# Editing a nanobody against an ABM domain protein

A lone arginine stands among aspartates and glutamates on one face of an ABM domain-containing protein from Actinomycetes. It is the only positively charged side chain in a site built mostly from beta strands, with a short loop and some hydrophobic surface alongside. The binder facing this site is a nanobody of 121 residues.

Target sequence: MIARIWSAIATEKGAEAYRSHFEGSVVPSLRSVPGHRGAYLMERDSEGSVEIEVVTLWESMAAIRAFAGSDVDTAVVEPAARAALTGFDDTVTHFTVAVDTVQ

Starting nanobody: EVQLLESGGGLVQPGGSLRLSCAASGFFISIYLTSWVRQAPGKGPEWVSGIKGSNGNIYYADSVKGRFTISRDNSKNTLYLQMNSLRAEDTAVYYCAKTIKSGSDFTTLYRGQGTLVTVSS

Every structure and binding outcome here is a computational estimate, and none has been measured. Residues are numbered sequentially along each chain, without an antibody numbering scheme.

The starting nanobody uses all three of its binding loops. In CDR1, Ile31 rests against the target's Phe95. In CDR2, Lys52 and Ser54 meet the target's Asp89, Thr91 and Thr93. CDR3 covers target residues 87 to 90, Ala8 and Ile9, and reaches Glu51 and that lone arginine, Arg44.

A script chooses the edits. Each is made on the best design so far, called the parent, and is carried forward only if it improves on it.

1. Is isoleucine in place of the binder's Tyr32 better, worse or the same for binding? Far worse, by prediction. In the parent, this CDR1 tyrosine only grazes the target's Ser7 and Glu53, yet with isoleucine the nanobody cannot be placed on the target with confidence. Such light contacts do not explain so large a drop, though a short, branched side chain may be a poor substitute for the ring in supporting the loop.

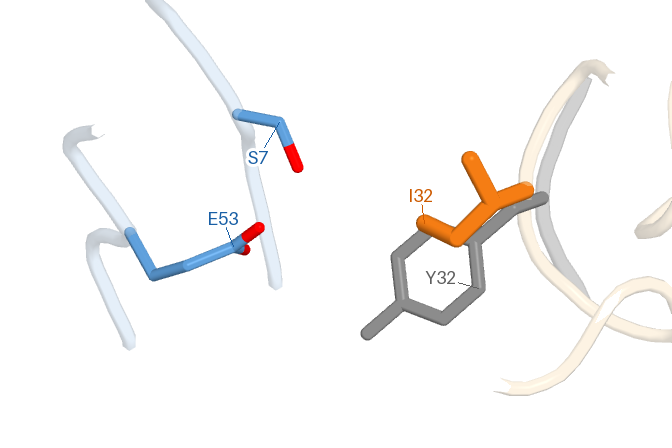
Isoleucine (orange) in place of Tyr32 (gray), with the target's Ser7 and Glu53 in blue. Dashes in these pictures mark polar contacts in a single prediction; the description keeps to bonds found in a majority of the models.

2. Is arginine in place of the binder's Tyr32 a gain or a loss? Seemingly a loss in predicted binding. A positive charge might look like a natural partner for the target's Glu53, which the tyrosine brushes, but no reliable binding arrangement emerges. Complementary charge alone appears insufficient here, and the starting design remains the parent.

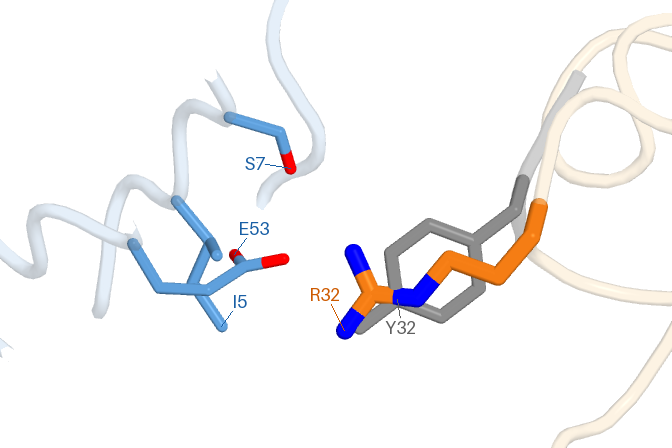
Arginine in place of Tyr32, with the target's Ile5, Ser7 and Glu53.

3. Does histidine in place of the binder's Ile100 enhance affinity, reduce it or leave it alone? It reduces the computed affinity. Ile100, in CDR3, nestles against the target's Ala8, Ile9, Gly87, Phe88 and Asp89. With histidine the complex becomes uncertain, perhaps because a flat, polar ring fits poorly where an aliphatic side chain sat.

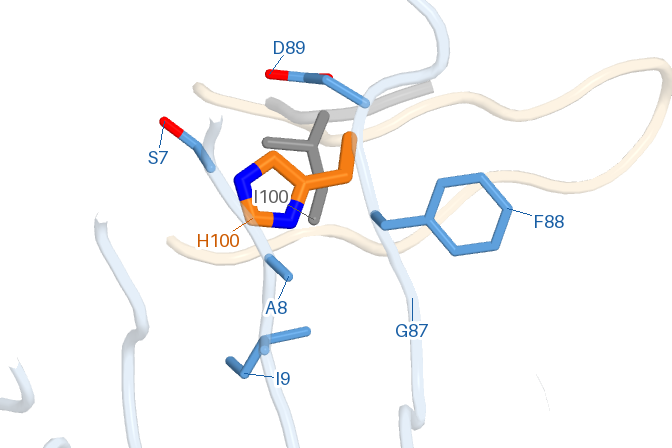
Histidine in place of Ile100, with the target's Ser7 to Ile9 and Gly87 to Asp89.

4. Could tryptophan in place of Tyr110 cost the binder some of its grip? No, the predicted grip tightens. This CDR3 tyrosine hydrogen-bonds to the target's Arg44 and Glu51, whereas tryptophan keeps a bond to Glu51 and lays its broader ring against Arg44 and Ser46. Elsewhere, the binder's Tyr32 now leans on and hydrogen-bonds to the target's Glu53, and its Lys98 gains a salt bridge to Glu51, while Ile100 and Thr107 lose touch with the target's Ile9. The benefit may come from both the larger ring and this resettling. The design with Trp110 becomes the parent.

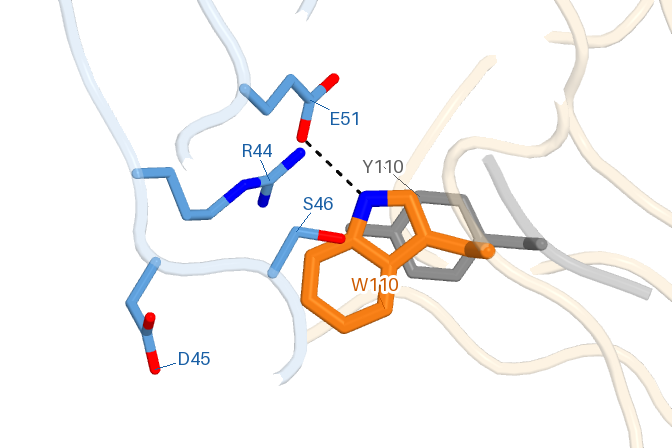
Tryptophan in place of Tyr110, with the target's Arg44, Asp45, Ser46 and Glu51.

5. With arginine in place of Lys101, is the binder better, worse or the same as its parent? About the same, as modelled. This CDR3 position bonds to the target's Asp90 backbone to backbone, which either residue can do. The binder's Ser102 gains a hydrogen bond to Asp90 and its Tyr32 loses packing against Glu53, with no clear net effect. Lys101 stays.

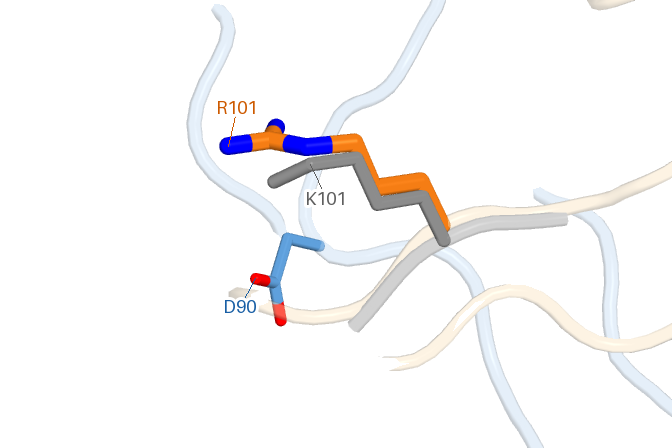
Arginine in place of Lys101, with the target's Asp90.

6. Would leucine in place of the binder's Tyr32 count as a gain or a loss? A large loss, the prediction suggests. In this parent the tyrosine lies against the target's Glu53 and hydrogen-bonds to it. Leucine offers neither a ring nor a hydroxyl, which may be why the variant finds no convincing position on the target.

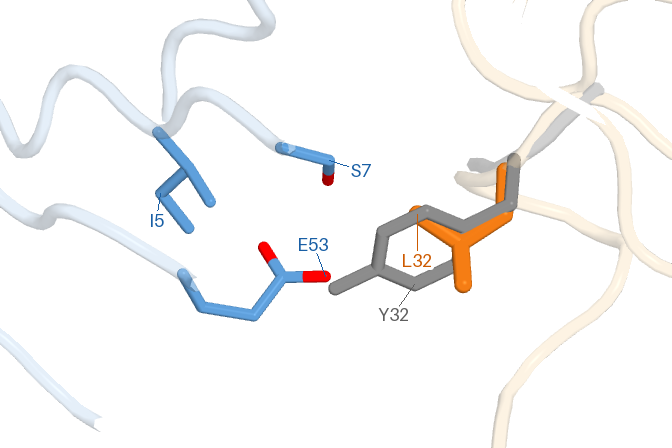
Leucine in place of Tyr32, with the target's Ile5, Ser7 and Glu53.

7. Is valine in place of the binder's Ser102 affinity-enhancing, affinity-reducing or neutral? It is predicted to be strongly affinity-reducing. The serine sits in CDR3 against the target's Phe88, and a more hydrophobic residue might seem a good match for that ring. Yet valine yields no dependable complex, possibly because its branched side chain crowds the spot or disfavors the loop's shape.

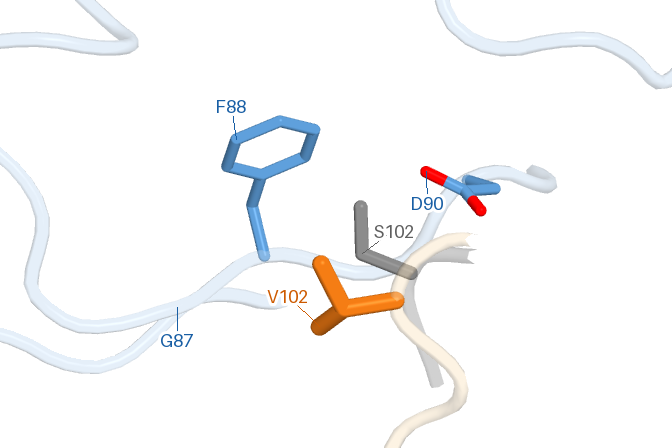
Valine in place of Ser102, with the target's Gly87, Phe88 and Asp90.

8. Might threonine in place of Ser54 loosen the binder's hold? Yes, the modelled hold loosens. This CDR2 serine both touches and hydrogen-bonds to the target's Thr93. Threonine keeps the touch without the bond, and the binder's Tyr32 also loses its packing against Glu53. The added methyl group may turn the hydroxyl away or nudge the whole interface.

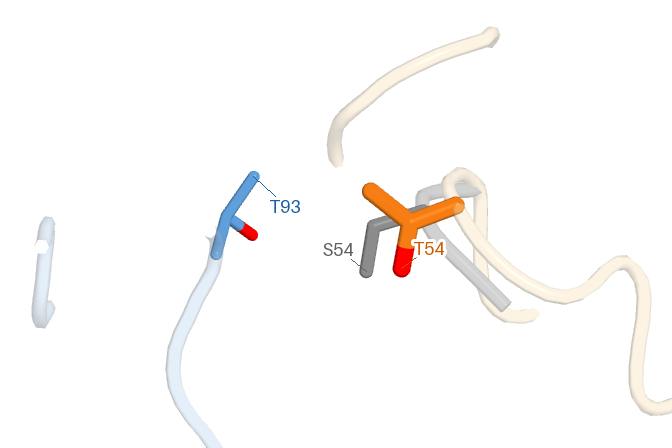
Threonine in place of Ser54, with the target's Thr93.

9. Does isoleucine in place of the binder's Lys52 make binding better, worse or no different? Far worse, as computed. From CDR2, the lysine forms a salt bridge with the target's Asp89 and a hydrogen bond with Thr91. Isoleucine's side chain can make neither, and the nanobody's placement becomes doubtful. This acidic target loop probably needs a positive partner.

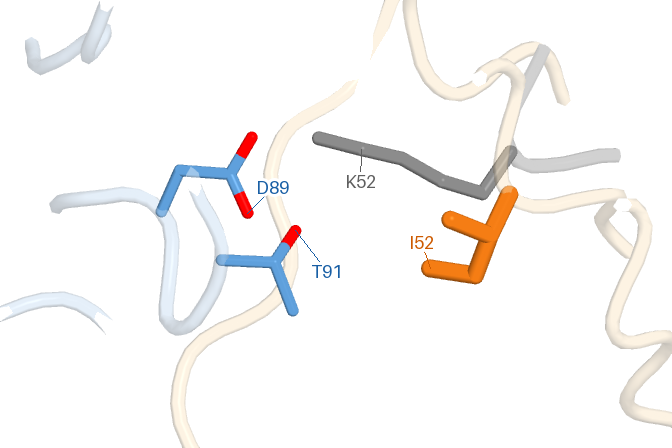
Isoleucine in place of Lys52, with the target's Asp89 and Thr91.

10. Does the binder gain or lose with arginine in place of Lys52? It seems to gain a great deal in predicted binding. Arginine keeps the salt bridge to the target's Asp89 and rests against Thr91, where lysine made a hydrogen bond. Its broad, flat guanidinium group may pair better with the carboxylate while covering more surface, though the modest change in contacts does not fully explain the size of the gain. Arg52 joins Trp110 in the new parent.

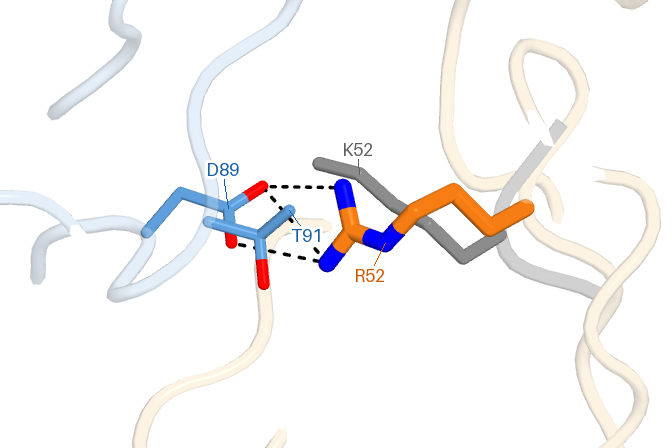
Arginine in place of Lys52, with the target's Asp89 and Thr91.

11. Does valine in place of the binder's Lys98 raise affinity, lower it or leave it unchanged? It sharply lowers the expected affinity. Lys98, at the start of CDR3, lies close to the like charge of the target's Arg44 but also forms a salt bridge with Glu51. Valine removes repulsion and attraction together, and no trustworthy complex results. The lysine is apparently worth more than its awkward neighbor costs.

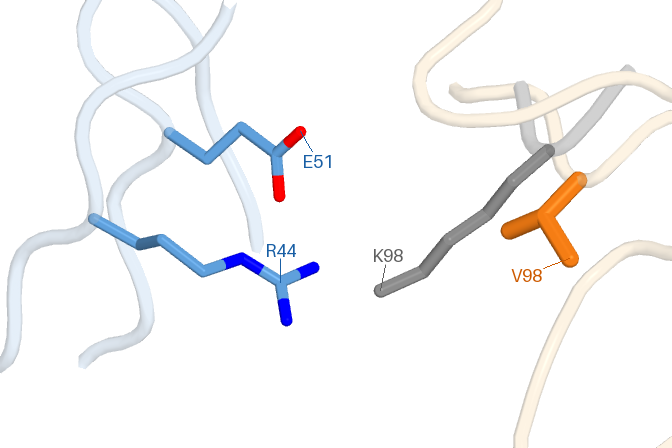
Valine in place of Lys98, with the target's Arg44 and Glu51.

12. Could asparagine in place of Tyr32 weaken the binder's grip? Yes, the computed grip weakens. Asparagine can donate hydrogen bonds, but it makes no lasting contact with the target, probably because it is too short to reach Glu53 as tyrosine does. The binder's Trp110 also loses a contact with the target's Asp45 that it makes in this parent.

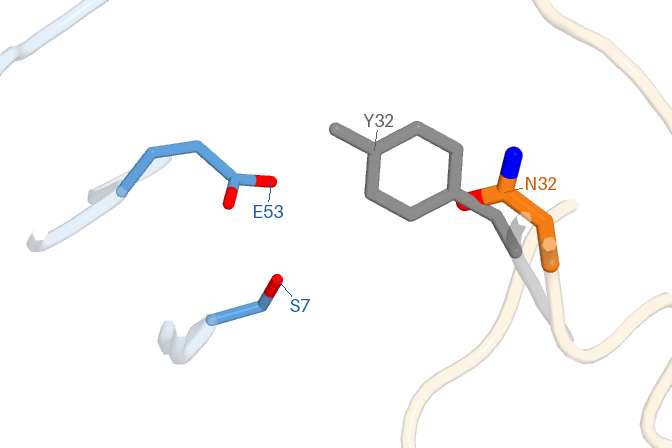
Asparagine in place of Tyr32, with the target's Ser7 and Glu53.

13. Is the binder with tyrosine in place of Ile100 better than the parent, worse or the same? It is predicted to be far worse. Isoleucine fits against the target's Ala8, Gly87, Phe88 and Asp89, while the tyrosine variant has no well-defined way of binding. Together with the histidine result, this suggests a space suited to a compact aliphatic group and unsuited to polar rings.

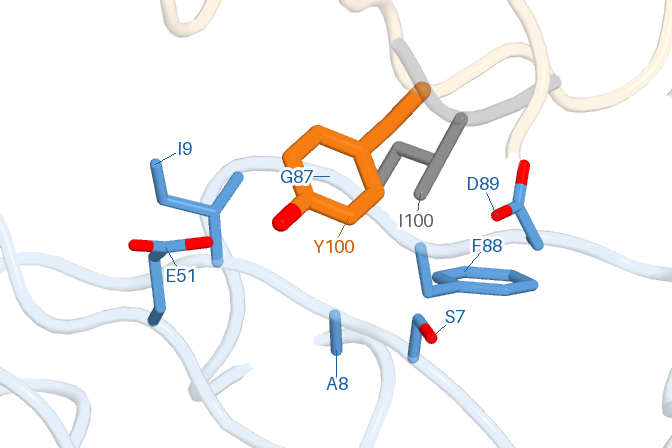
Tyrosine in place of Ile100, with the target's Ser7 to Ile9, Glu51 and Gly87 to Asp89.

14. Is histidine in place of the binder's Tyr32 a gain or a loss for binding? Seemingly a large loss, by prediction. The smaller ring only skims the target's Glu53, giving up the tyrosine's hydrogen bond and close fit. The binder's Lys98 picks up a salt bridge to Glu53, which evidently does not compensate. The contacts leave unexplained why histidine fares worse than asparagine.

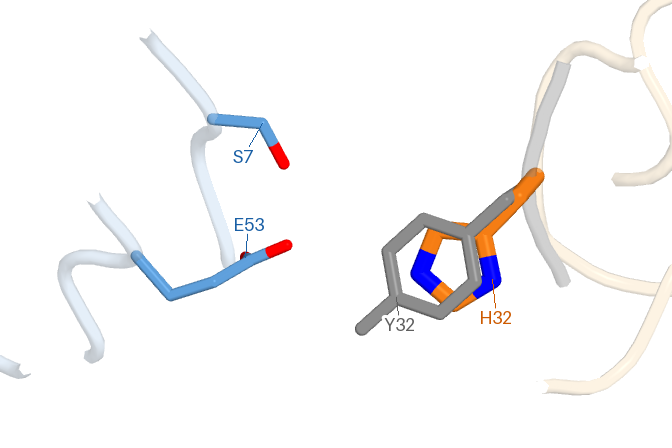
Histidine in place of Tyr32, with the target's Ser7 and Glu53.

15. Should tyrosine in place of the binder's Trp110 be classed as affinity-enhancing, affinity-reducing or neutral? Affinity-reducing, as modelled. The original residue again hydrogen-bonds to the target's Arg44 and Glu51, but gives up the tryptophan's spread across Arg44, Asp45 and Ser46. The binder's Leu109 also comes away from Glu51. As in trial 4, broad coverage seems to matter more than a bond to Arg44.

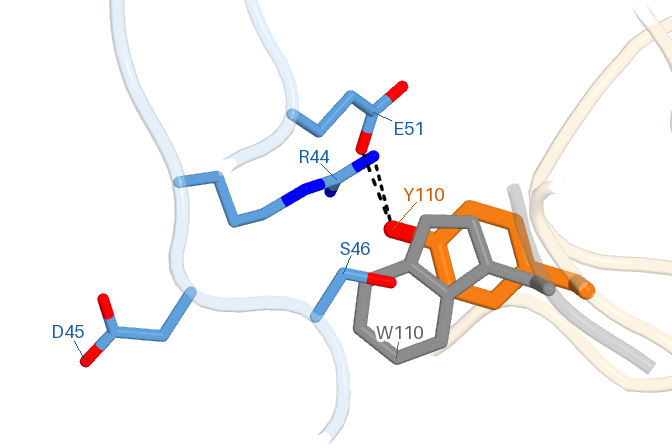
Tyrosine in place of Trp110, with the target's Arg44, Asp45, Ser46 and Glu51.

16. Could aspartate in place of Ser102 cost the binder some of its hold? Yes, the predicted hold slackens. Aspartate still touches the target's Phe88, but it brings a negative charge close to Asp90. That repulsion plausibly outweighs a new salt bridge between the binder's Lys101 and the same target aspartate.

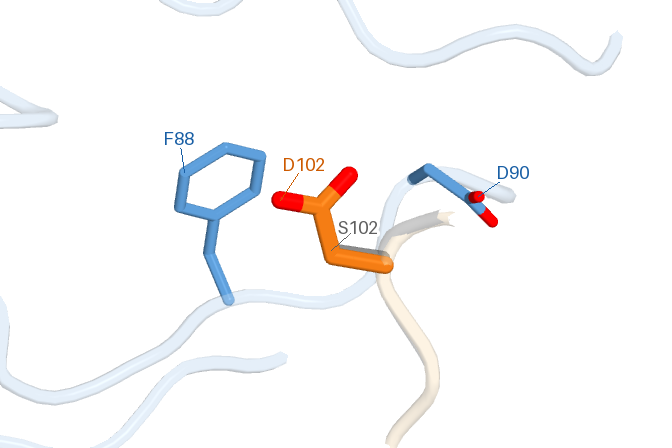
Aspartate in place of Ser102, with the target's Phe88 and Asp90.

17. Is phenylalanine in place of the binder's Tyr32 better, worse or the same for binding? Worse, according to the calculation. The ring still lies against the target's Glu53, but the hydrogen bond disappears with the hydroxyl. The binder's Lys98 gains a salt bridge to Glu53, and its Ser102 slips off the target's Phe88. Since the edit removes only the hydroxyl, this is the clearest sign that the group contributes.

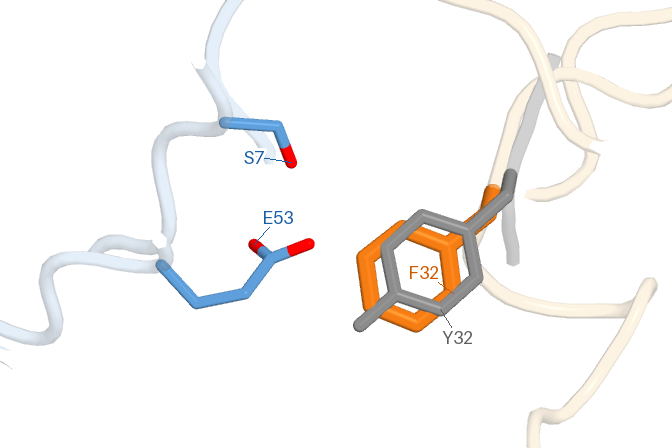
Phenylalanine in place of Tyr32, with the target's Ser7 and Glu53.

18. Would histidine in place of the binder's Lys98 bring a gain or a loss? Apparently a large loss in computed binding. Shorter and mostly uncharged, histidine drops the salt bridge to the target's Glu51 and finds no stable contact instead. The binder's Tyr32 also lets go of the target's Glu53, which hints that Lys98 helps hold this part of the interface together.

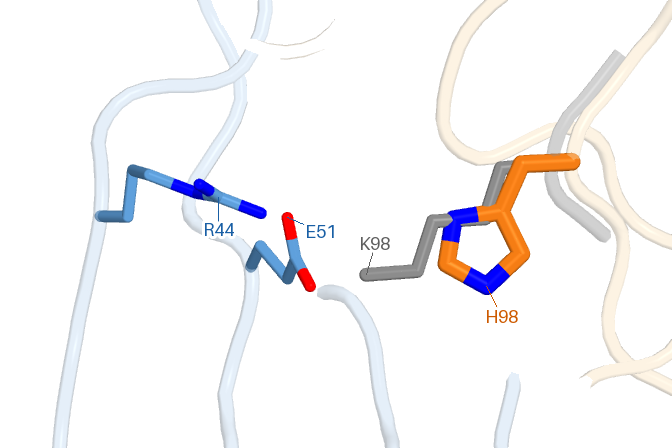
Histidine in place of Lys98, with the target's Arg44 and Glu51.

19. On a parent that now carries Arg52, does valine in place of Ser102 enhance affinity, reduce it or make no difference? It greatly reduces predicted affinity, as in trial 7. Serine rests against the target's Phe88, while valine again leaves the complex unresolved. The improvement in CDR2 does not rescue this edit in CDR3.

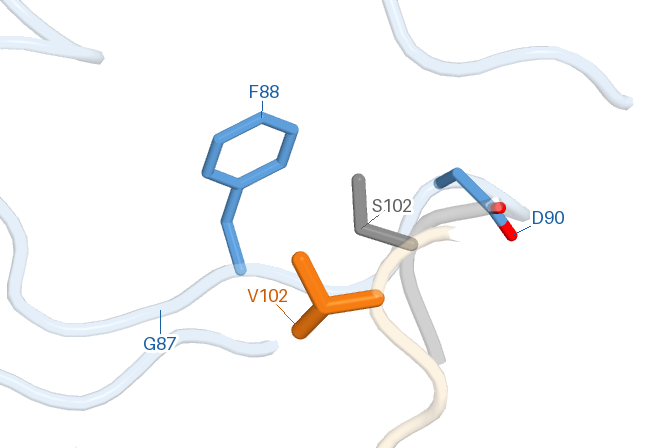
Valine in place of Ser102, with the target's Gly87, Phe88 and Asp90.

The best design is the one from trial 10, with arginine in place of Lys52 and tryptophan in place of Tyr110. It is predicted to bind far better than the starting nanobody, although confidence in its modelled interface is only moderate.

Final nanobody: EVQLLESGGGLVQPGGSLRLSCAASGFFISIYLTSWVRQAPGKGPEWVSGIRGSNGNIYYADSVKGRFTISRDNSKNTLYLQMNSLRAEDTAVYYCAKTIKSGSDFTTLWRGQGTLVTVSS

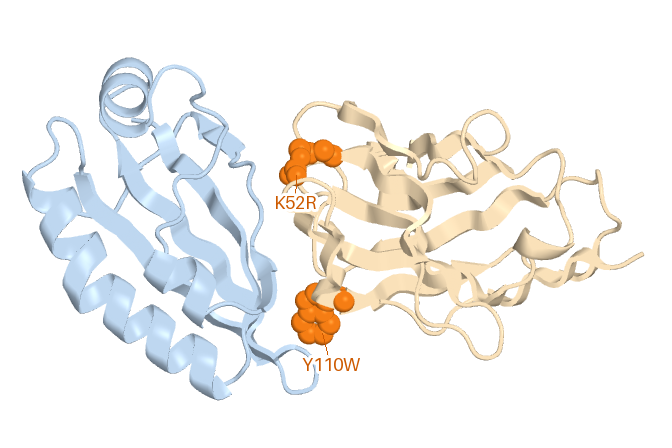
The whole final complex, with the target in pale blue, the binder in pale orange and the binder's Arg52 and Trp110 side chains as orange spheres.

So what does this target want from a binder? The predictions favor long, positive side chains facing its acids: arginine at binder position 52 for the target's Asp89, and lysine at 98 for Glu51, even with Arg44 nearby. They also favor particular aromatic residues. Tryptophan at 110 covers the target's Arg44 to Ser46 while bonding to Glu51, and tyrosine at 32, which offers Glu53 both a ring and a hydroxyl, beats every replacement tried.

Elsewhere, the predictions favor keeping side chains compact, with isoleucine at 100 against the target's Ala8 and Gly87 to Asp89, serine at 102 beside Phe88, and serine at 54 beside Thr93. Binder position 101 holds Asp90 through its backbone and accepts lysine or arginine about equally. The binder's Ile31, Gly103 and Leu109 also touch the target, but their preferences are untested.

On the same computed evidence, the things to avoid are removing the positive charge at 52 or 98, putting a polar ring at 100, adding a branched side chain at 54 or 102, and placing a negative charge next to the target's Asp90.